The target is formamidopyrimidine-DNA glycosylase (MutM) from Thermomicrobium roseum, a repair enzyme that removes oxidised purines from DNA.

Target sequence: PELPEVETIRRTLAPVLIGALVIGALRGEHPEDILLDPWPVFARRVRRHRIVALERRGKYLAARFEDGDRLVIHLGMTGELRLSHPATAPGKHCHLALVLRSLRPLPPSLVDQRQRFLLRYLDIRRFGRIALLDQAGWETFTARLGPEPLDPTLDPRALWSRLRERRTAIKAALLDQALLAGIGNIYADEALFQARLHPARRCQTLSLDEVERLLVALRTVLSAAIENAGTTIRDYRDGQGRAGSFQSRLQVYGKPAGTPCPRCGTGLARIRIAGRSSVFCPRCQPLH

The binder is a nanobody of 121 residues.

Starting sequence: EVQLVESGGGLVQPGGSLRLSCAASGFTFSDYGMGWFRQAPGQEREFVARITRSGDSTDYSDSAEGRFTISRDNAKNTVYLQMNSLKPEDTGVYFCARGKWQYYEWGMDVWGQGTQVTVSS

Structure prediction before any mutation:
């Protein structure tokens, strides 16, 4: 999950989670691979917390509690948050669940007679992480992240100045969460295609106009992905358990080499940057 | 003092195999996930493989999937990378890294010195 998938999860969980009280936690298969704290510490600390906001910073989801503490969630590659009725079986790869009480009416398929429901964390590969952070911990953590690409106050000249200091490929820089928070392999490829920039272009060679074009492309692609509930290749689901639909709108990501470019018909090319496959059109995205 | 020391690199012909080892000291090894990264000349450091603290789950880069296997022995405080079907593009310095739980995707907090792997005919 990249920024659009995490934002979609935030939007689809927020109507159910905001206002809910955490009344307990249930141990699943391998919470020790997911949690910062030992299970008994986590289960004690999370109780009696009322969720007042559901926030996102880059690829991180944060449930903010009334006292200012946050439950911070990174989904890794295969993490899933699932709402369920307390009677529903957890399924494979469920590592923990929160027991929540709603202050508002919810469908009987989701809540029991005492208005309780579960938020389950499932993760096939267990590379996701969950932590309770106080406000100071959250501030220390988020200080390491770059600006949000969808923040309308993000100045293209400031981004350009930071890129001019780098000799790396532009795709590698887009994957750096300290430069811009929330961009991964899918949306880096799609944005570079839309901006007509070769993924191997060296950051210091980009003009201000090219950076402006890239930032517009990023915002367009990320916003369209959010509007289409994110991209599902295999596992991603939103807070209601539904697949995203942006995969049908992907122009280059994941396409085999030789696939006709949707813009010009030239066979798409594939190279490796920072250990990741990058798909691009060599005609539309010249290296120069 | 927290230390990671890689070994097992060397010169190998295309199609060959190497096994890298990373000996850990100065911390409770079984509390940490571990990873392998590599850096070719003139290239950025890139992810190769990672493994959970228990060793029960692994993840690989596209280039490593199917050819490389990460494993760990928590009793020996050691993480391994078995590399098979090596190609010239696998040439580089291979680094072992300790993953802080908060920063697995976000960074490693301790790195080894690296061991050179050269795949050449």
């Amino acid at each position: 999950p990249e920024l659009p998938e995490v934002e979609t999860i935030r939007r689809t969980l927020a109507p159910v989670l905001i206002g809910a009280l955490v009344i307990g936690a249930l141990r699943g298969e391998h919470p020790e691979d997911i949690l910062l704290d030992p299970w008994p510490v986590f289960a004690r600390r999370v109780r009696r917390h009322r969720i007042v906001a559901l926030e996102r910073r880059g690829k991180y989801l944060a449930a903010r509690f009334e006292d200012g503490d946050r439950l911070v969630i990174h989904l890794g590659m295969t993490g899933e948050l699932r709402l369920s009725h307390p009677a529903t079986a957890p399924g494979k790869h469920c590592h923990l669940a929160l027991v929540l009480r709603s202050l508002r009416p919810l469908p009987p398929s989701l809540v029991d007679q005492r208005q309780r429901f579960l938020l389950r964390y499932l993760d096939i590969r267990r590379f996701g992480r969950i932590a309770l952070l106080d406000q100071a911990g959250w501030e220390t953590f988020t200080a390491r992240l770059g600006p949000e690409p969808l923040d309308p106050t993000l100045d293209p000249r400031a981004l350009w100045s930071r890129l001019r200091e780098r000799r790396t490929a532009i795709k590698a820089a887009l994957l750096d969460q300290a430069l811009l928070a929330g961009i991964g392999n899918i949306y880096a490829d799609e944005a570079l295609f839309q901006a007509r920039l070769h993924p191997a272009r060296r950051c210091q060679t980009l003009s201000l106009d090219e950076v402006e074009r890239l930032l517009v492309a990023l915002r367009t692609v990320l916003s369209a992905a959010i509007e289409n509930a994110g991209t599902t290749i295999r596992d991603y689901r939103d807070g209601q358990g539904r697949a995203g639909s942006f995969q049908s709108r992907l122009q280059v990501y994941g396409k085999p080499a030789g696939t006709p470019c949707p813009r010009c018909g030239t066979g798409l090319a594939r190279i490796r940057i920072a250990g990741r496959s990058s798909v691009f059109c060599p005609r539309c995205q010249p290296l120069h | 003092e927290v230390q990671l020391v890689e070994s097992g690199g060397g010169l190998v012909q295309p199609g060959g195999s190497l096994r890298l080892s990373c000996a850990a000291s100065g911390f409770t090894f079984s509390d940490y996930g571990m990873g392998w990264f590599r850096q070719a000349p003139g290239q950025e450091r890139e992810f190769v493989a990672r493994i959970t603290r228990s060793g029960d789950s692994t993840d690989y880069s596209d280039s490593a999937e199917g050819r490389f296997t990460i494993s760990r022995d928590n009793a020996k405080n050691t993480v391994y990378l078995q590399m098979n079907s090596l190609k010239p593009e696998d040439t580089g310095v291979y680094f072992c890294a300790r993953g802080k739980w908060q920063y697995y995707e976000w960074g490693m907090d301790v790195w080894g010195q690296g061991t050179q792997v050269t795949v050449s005919s």

The site on the target spans loops (Leu36, Met77, Arg125 to Phe127), strands (Tyr60, His74, Arg129, Arg272, Arg276) and helices (Glu32, Asp33, Phe141), mixing hydrophobic side chains with charged ones. Numbering runs sequentially along each chain and follows no antibody scheme.

Every structure and every effect on binding described here is computed, not measured. Each candidate is made from the template, the best design so far, and compared with it.

## Candidate 1: Arg50→Ser

Problem: Arg50, in the binder's CDR2, rests against target Phe127. Briefly, what does Arg50→Ser do to predicted binding?

Solution: It impairs it, and the starting design remains the template. The candidate cannot be placed reliably on the target, so there are no new contacts to read. A small polar side chain may be a poor partner for the phenyl ring.

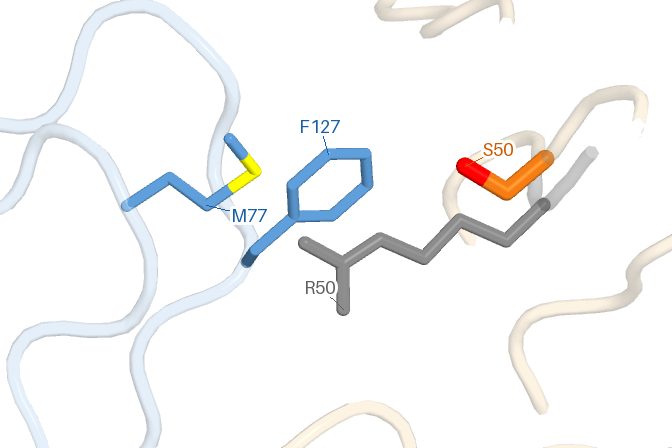
Arg50→Ser beside target Met77 and Phe127, with the old side chain gray, the new one orange and the target's residues blue. These views use one predicted model apiece and draw its polar contacts as dashes; the text goes by what most predictions agree on, which may be fewer bonds.

## Candidate 2: Arg50→Ala

Problem: Take the same binder arginine, still lying against target Phe127. Can you help me work out how Arg50→Ala affects recognition of the target?

Solution: Predicted recognition improves greatly, and this becomes the template. Ala50 keeps the Phe127 contact while the binder shifts position. Its framework Glu44 gains a salt bridge to target Arg202 and a contact with Ala169, and its Arg53 gains a hydrogen bond to the backbone of target Leu35, although its Trp106 leaves target Phe141. Since serine is also small, the likely preference is for a side chain both small and nonpolar.

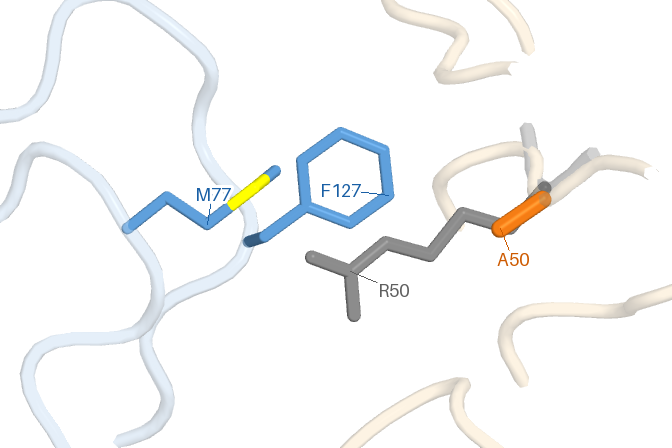
Arg50→Ala with target Met77 and Phe127.

## Candidate 3: Arg53→Met/Lys100→Tyr

Problem: Arg53 in CDR2 hydrogen-bonds to the backbone of target Glu32 and Leu35, but sits near the like charge of target Arg129. Lys100 in CDR3 touches target Leu36 and bonds through its backbone to Arg129. Does Arg53→Met/Lys100→Tyr make the binder stickier?

Solution: No, it is predicted to be about equally sticky, and the template stays. Met53 lies against target Asp33 and Arg129, and Tyr100 keeps the lysine's contacts. Binder Phe47 gains contacts with target Ala274 and Arg276, while binder Glu46 lets go of target Gly275. Gains and losses may cancel, but neither substitution is tested alone.

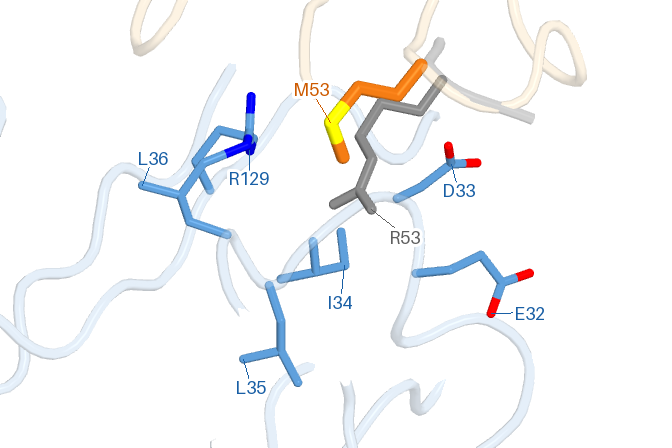
Arg53→Met with target Glu32 through Leu36 and Arg129.

## Candidate 4: Ile51→Asn

Problem: Ile51 in CDR2 only grazes target Phe127. Is Ile51→Asn expected to enhance affinity or reduce it?

Solution: It is expected to reduce it sharply, so we keep the template. No dependable bound arrangement emerges. Such a faint contact hardly explains the loss, but this position usually faces a nanobody's core, where a polar amide could unsettle the support for CDR2.

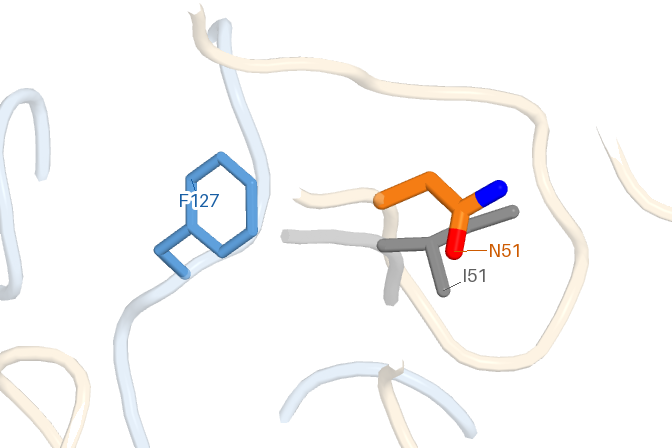
Ile51→Asn near target Phe127.

## Candidate 5: Asp59→Asn

Problem: Asp59 in CDR2 touches target Met77, Arg125 and Phe127, and forms a salt bridge with that arginine. If Asp59→Asn were made, would binding suffer?

Solution: Yes, predicted binding would suffer badly, and the template stands. The binder's placement becomes uncertain. Asparagine has nearly the shape of aspartate without the charge, which points to the salt bridge as the important feature.

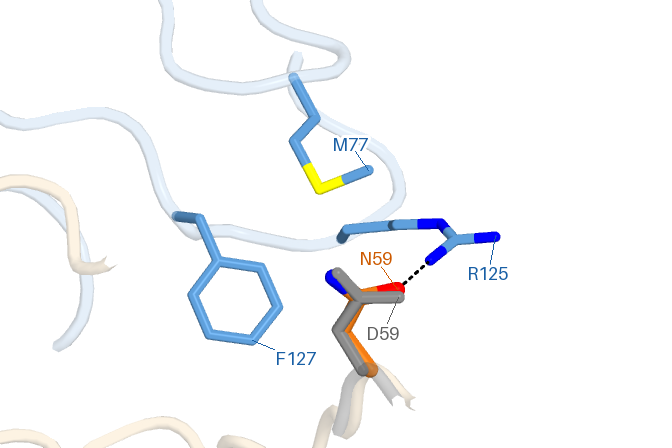
Asp59→Asn among target Met77, Arg125 and Phe127.

## Candidate 6: Gly33→Lys/Ser57→Ile

Problem: Gly33 in CDR1 has no consistent contact with the target. Ser57 in CDR2 touches target Arg125 and hydrogen-bonds to its backbone. In brief, what does Gly33→Lys/Ser57→Ile mean for binding?

Solution: It severely impairs modelled binding, and neither substitution is kept. With no trustworthy complex to inspect, we can only suggest causes. Lysine may be repelled by the target's arginines, and isoleucine has no hydroxyl to offer a hydrogen bond. Either substitution, or both, could be responsible.

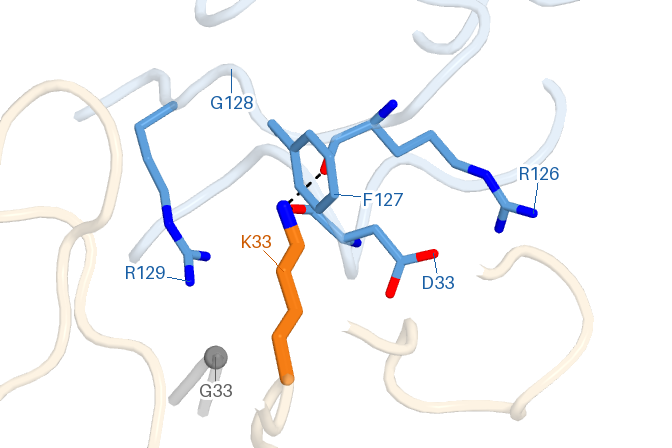
Gly33→Lys with target Asp33 and Arg126 through Arg129.

## Candidate 7: Asp31→Gln

Problem: Asp31 in CDR1 makes only glancing contact with target Arg129. I wonder, how does Asp31→Gln affect recognition?

Solution: Predicted recognition suffers greatly, leaving the template unchanged. The candidate finds no convincing position on the target, and direct contacts do not explain why. Perhaps the aspartate supplies longer-range attraction to this arginine-rich surface.

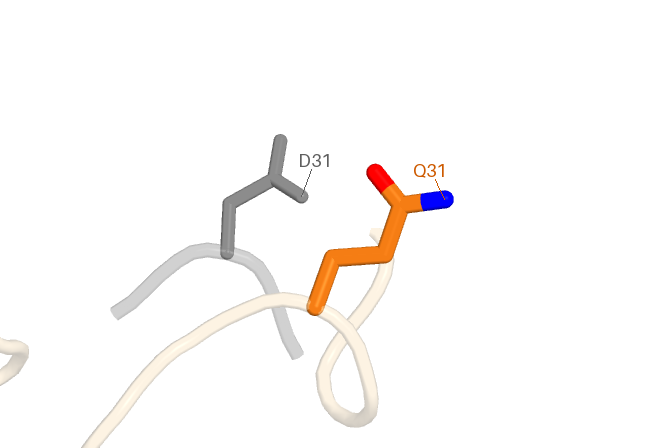
Asp31→Gln, with no target residue near enough to be drawn.

## Candidate 8: Gly33→Met/Lys100→Glu

Problem: Binder Gly33 still lacks a steady partner, while binder Lys100 touches target Leu36 and bonds through its backbone to target Arg129. Does Gly33→Met/Lys100→Glu make the binder stickier?

Solution: Yes, it is predicted to be stickier, and both substitutions enter the template. Met33 lies against target Phe127 and Arg129, and Glu100 preserves the lysine's contacts. Binder Tyr104 reaches target Arg276, though binder Asp59 loses target Met77 and binder Tyr103 loses a hydrogen bond to Arg129. Methionine plausibly fills empty space, and glutamate may suit the nearby positive charge, but we cannot divide the credit.

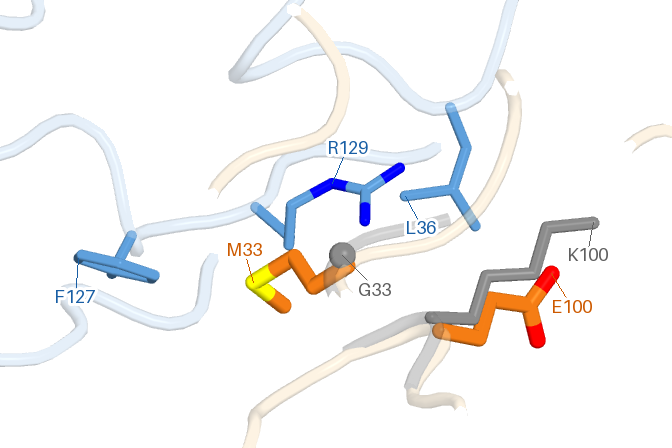
Gly33→Met/Lys100→Glu with target Leu36, Phe127 and Arg129.

## Candidate 9: Gln102→Lys

Problem: Gln102 in CDR3 lightly brushes target Tyr60 and His74. Should we expect Gln102→Lys to be affinity-enhancing or affinity-reducing?

Solution: It is expected to be strongly reducing, and it is set aside. Lys102 touches target Phe141 and bonds through its backbone to Tyr60. Other contacts appear too, but binder Met33 loses target Arg129 and binder Glu100 loses target Leu36. These exchanges do not clearly explain so large a drop; placing a charge among aromatic residues may be costly.

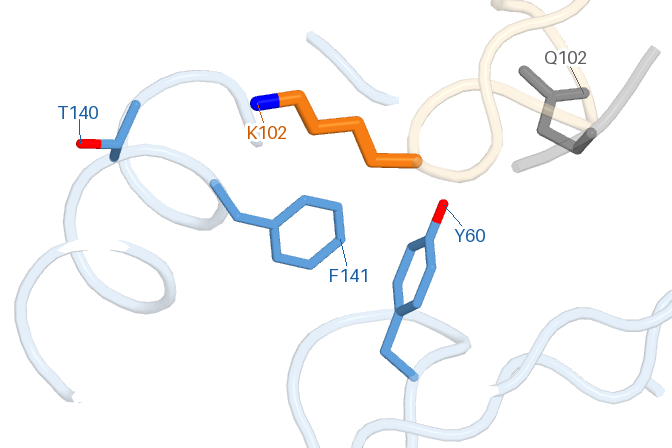
Gln102→Lys with target Tyr60, Thr140 and Phe141, the template overlaid on the candidate's pose.

## Candidate 10: Gln102→Val

Problem: Return to binder Gln102 and its faint contact with target Tyr60 and His74. Would binding suffer with Gln102→Val?

Solution: No, it is predicted to hold steady, and the template is retained. Val102 settles against His74, while contacts elsewhere come and go, with the salt bridge from binder Glu44 to target Arg202 among the losses. The glutamine's amide seems dispensable, so lysine's penalty probably comes from its own charge or length.

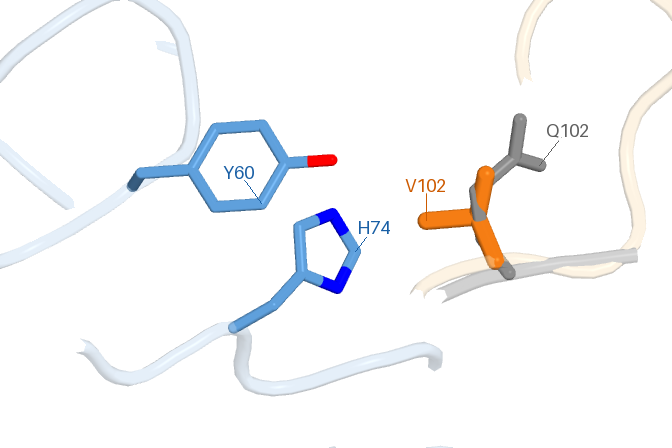
Gln102→Val beside target Tyr60 and His74.

## Candidate 11: Arg53→Val

Problem: Binder Arg53 still bonds to the backbone of target Glu32 and Leu35, close to target Arg129. What does Arg53→Val do to predicted binding?

Solution: It improves it, and Val53 joins the template. Valine only skims target Glu32, Asp33 and Arg129, but binder Asp59 regains target Met77 and binder Trp101 adds target Ile130. Relief of charge repulsion probably outweighs the lost hydrogen bonds. Methionine also removes that charge, with no net gain, but it is longer and comes paired with Lys100→Tyr, and either difference could mask a benefit.

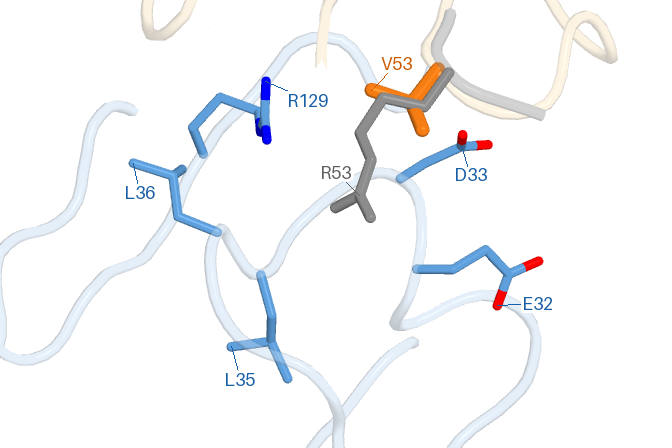
Arg53→Val with target Glu32, Asp33, Leu35, Leu36 and Arg129.

## Candidate 12: Trp106→His

Problem: Trp106 in CDR3 now hydrogen-bonds to the backbone of target Leu175 and leans on target Asp176 and Gln177. Can you tell me what Trp106→His does to recognition?

Solution: Modelled recognition looks essentially the same, so the template keeps tryptophan. His106 bonds to the backbone of target Ala172 and touches Leu175 and Asp176. Both rings can donate a hydrogen bond, which may let the smaller one do a similar job.

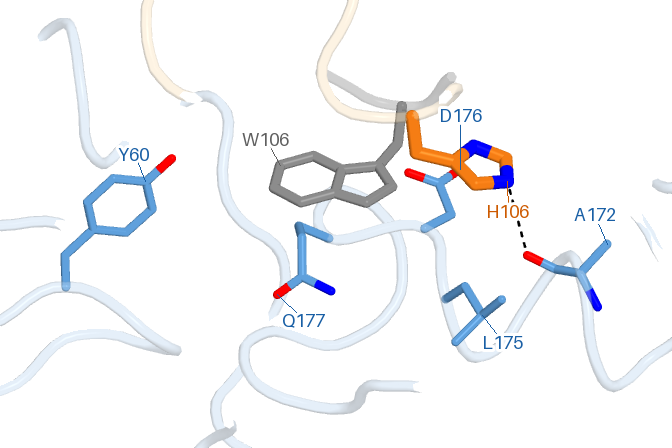
Trp106→His with target Tyr60, Ala172, Leu175, Asp176 and Gln177.

## Candidate 13: Ser54→Thr

Problem: Ser54 in CDR2 hydrogen-bonds to target Asp33 through both its backbone and its side chain. Is the binder stickier with Ser54→Thr?

Solution: No, it is about equally sticky in the prediction, and serine stays. Thr54 keeps both bonds and adds packing against target Glu32 and Asp33, while binder Glu44 loses its salt bridge to target Arg202. The shared hydroxyl probably does the useful work, and the extra methyl brings no net benefit.

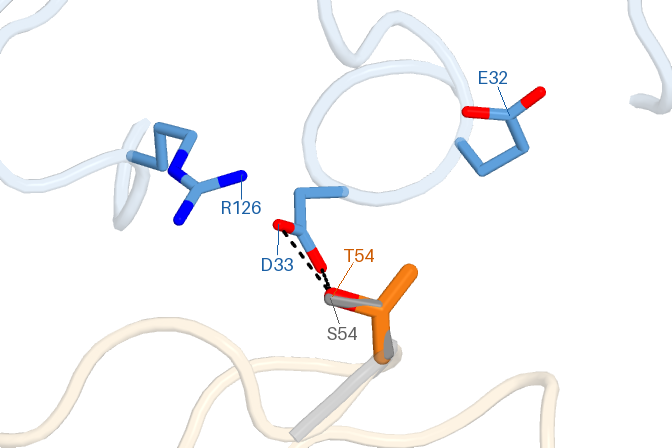
Ser54→Thr with target Glu32, Asp33 and Arg126.

## Candidate 14: Thr58→Ile

Problem: Thr58 in CDR2 bonds through its backbone to target Arg125. Is Thr58→Ile expected to raise affinity or lower it?

Solution: It is expected to lower it, and the template is unchanged. Ile58 loses the bond and scarcely reaches target Arg125 and Phe127, while neighbouring binder Asp59 loses target Met77. Because the lost bond belongs to the backbone, the new side chain probably acts indirectly, by nudging this stretch of CDR2.

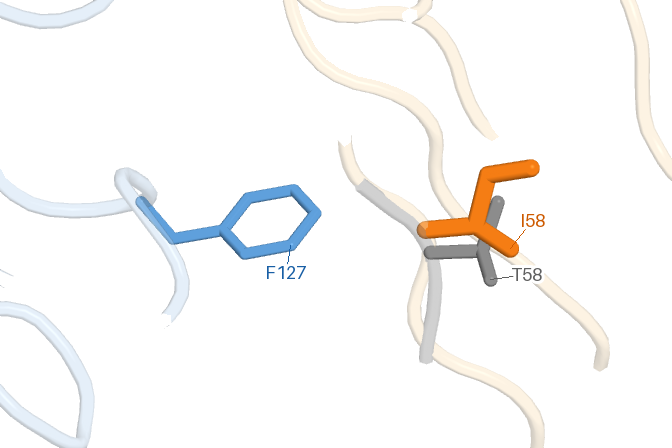
Thr58→Ile near target Phe127.

## What the target wants

The best design is candidate 11, which carries Gly33→Met/Arg50→Ala/Arg53→Val/Lys100→Glu. It is predicted to bind far better than the start, and its interface is modelled with confidence.

Final sequence: EVQLVESGGGLVQPGGSLRLSCAASGFTFSDYMMGWFRQAPGQEREFVAAITVSGDSTDYSDSAEGRFTISRDNAKNTVYLQMNSLKPEDTGVYFCARGEWQYYEWGMDVWGQGTQVTVSS

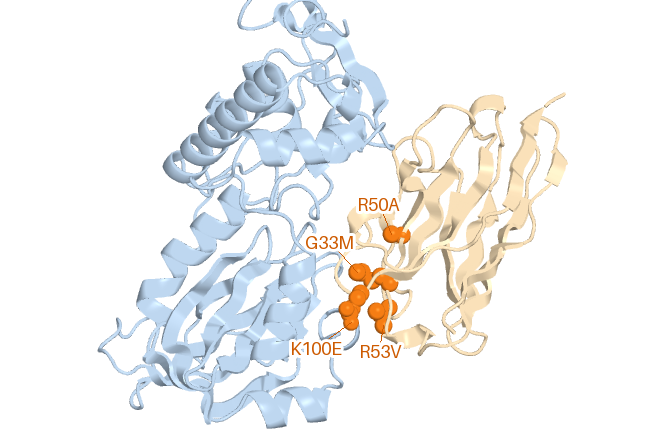
The whole final complex, with the target pale blue, the binder pale orange and the side chains that differ from the start as orange spheres.

Around target Phe127, the predictions favor nonpolar packing, most clearly a small alanine at binder position 50. Near target Arg129 they favor less positive charge, with valine at binder position 53 and, as a pair, Met33 and Glu100.

Acidic binder residues suit the target's arginines. Asp59 pairs with target Arg125, Asp56 with target Arg126, and framework Glu44 and Glu46 with target Arg202 and Arg272. Of these, only Asp59 is tested, and it appears important. Binder Trp101, also never varied, makes broad contact with a patch that includes target Leu36, Tyr60, Val72 and Phe141.

The binder has some latitude, accepting serine or threonine at 54, glutamine or valine at 102, and tryptophan or histidine at 106. The predictions favor keeping its Asp31, Ile51, Thr58 and Asp59, and avoiding serine at 50, lysine at 102 and the combination Gly33→Lys/Ser57→Ile.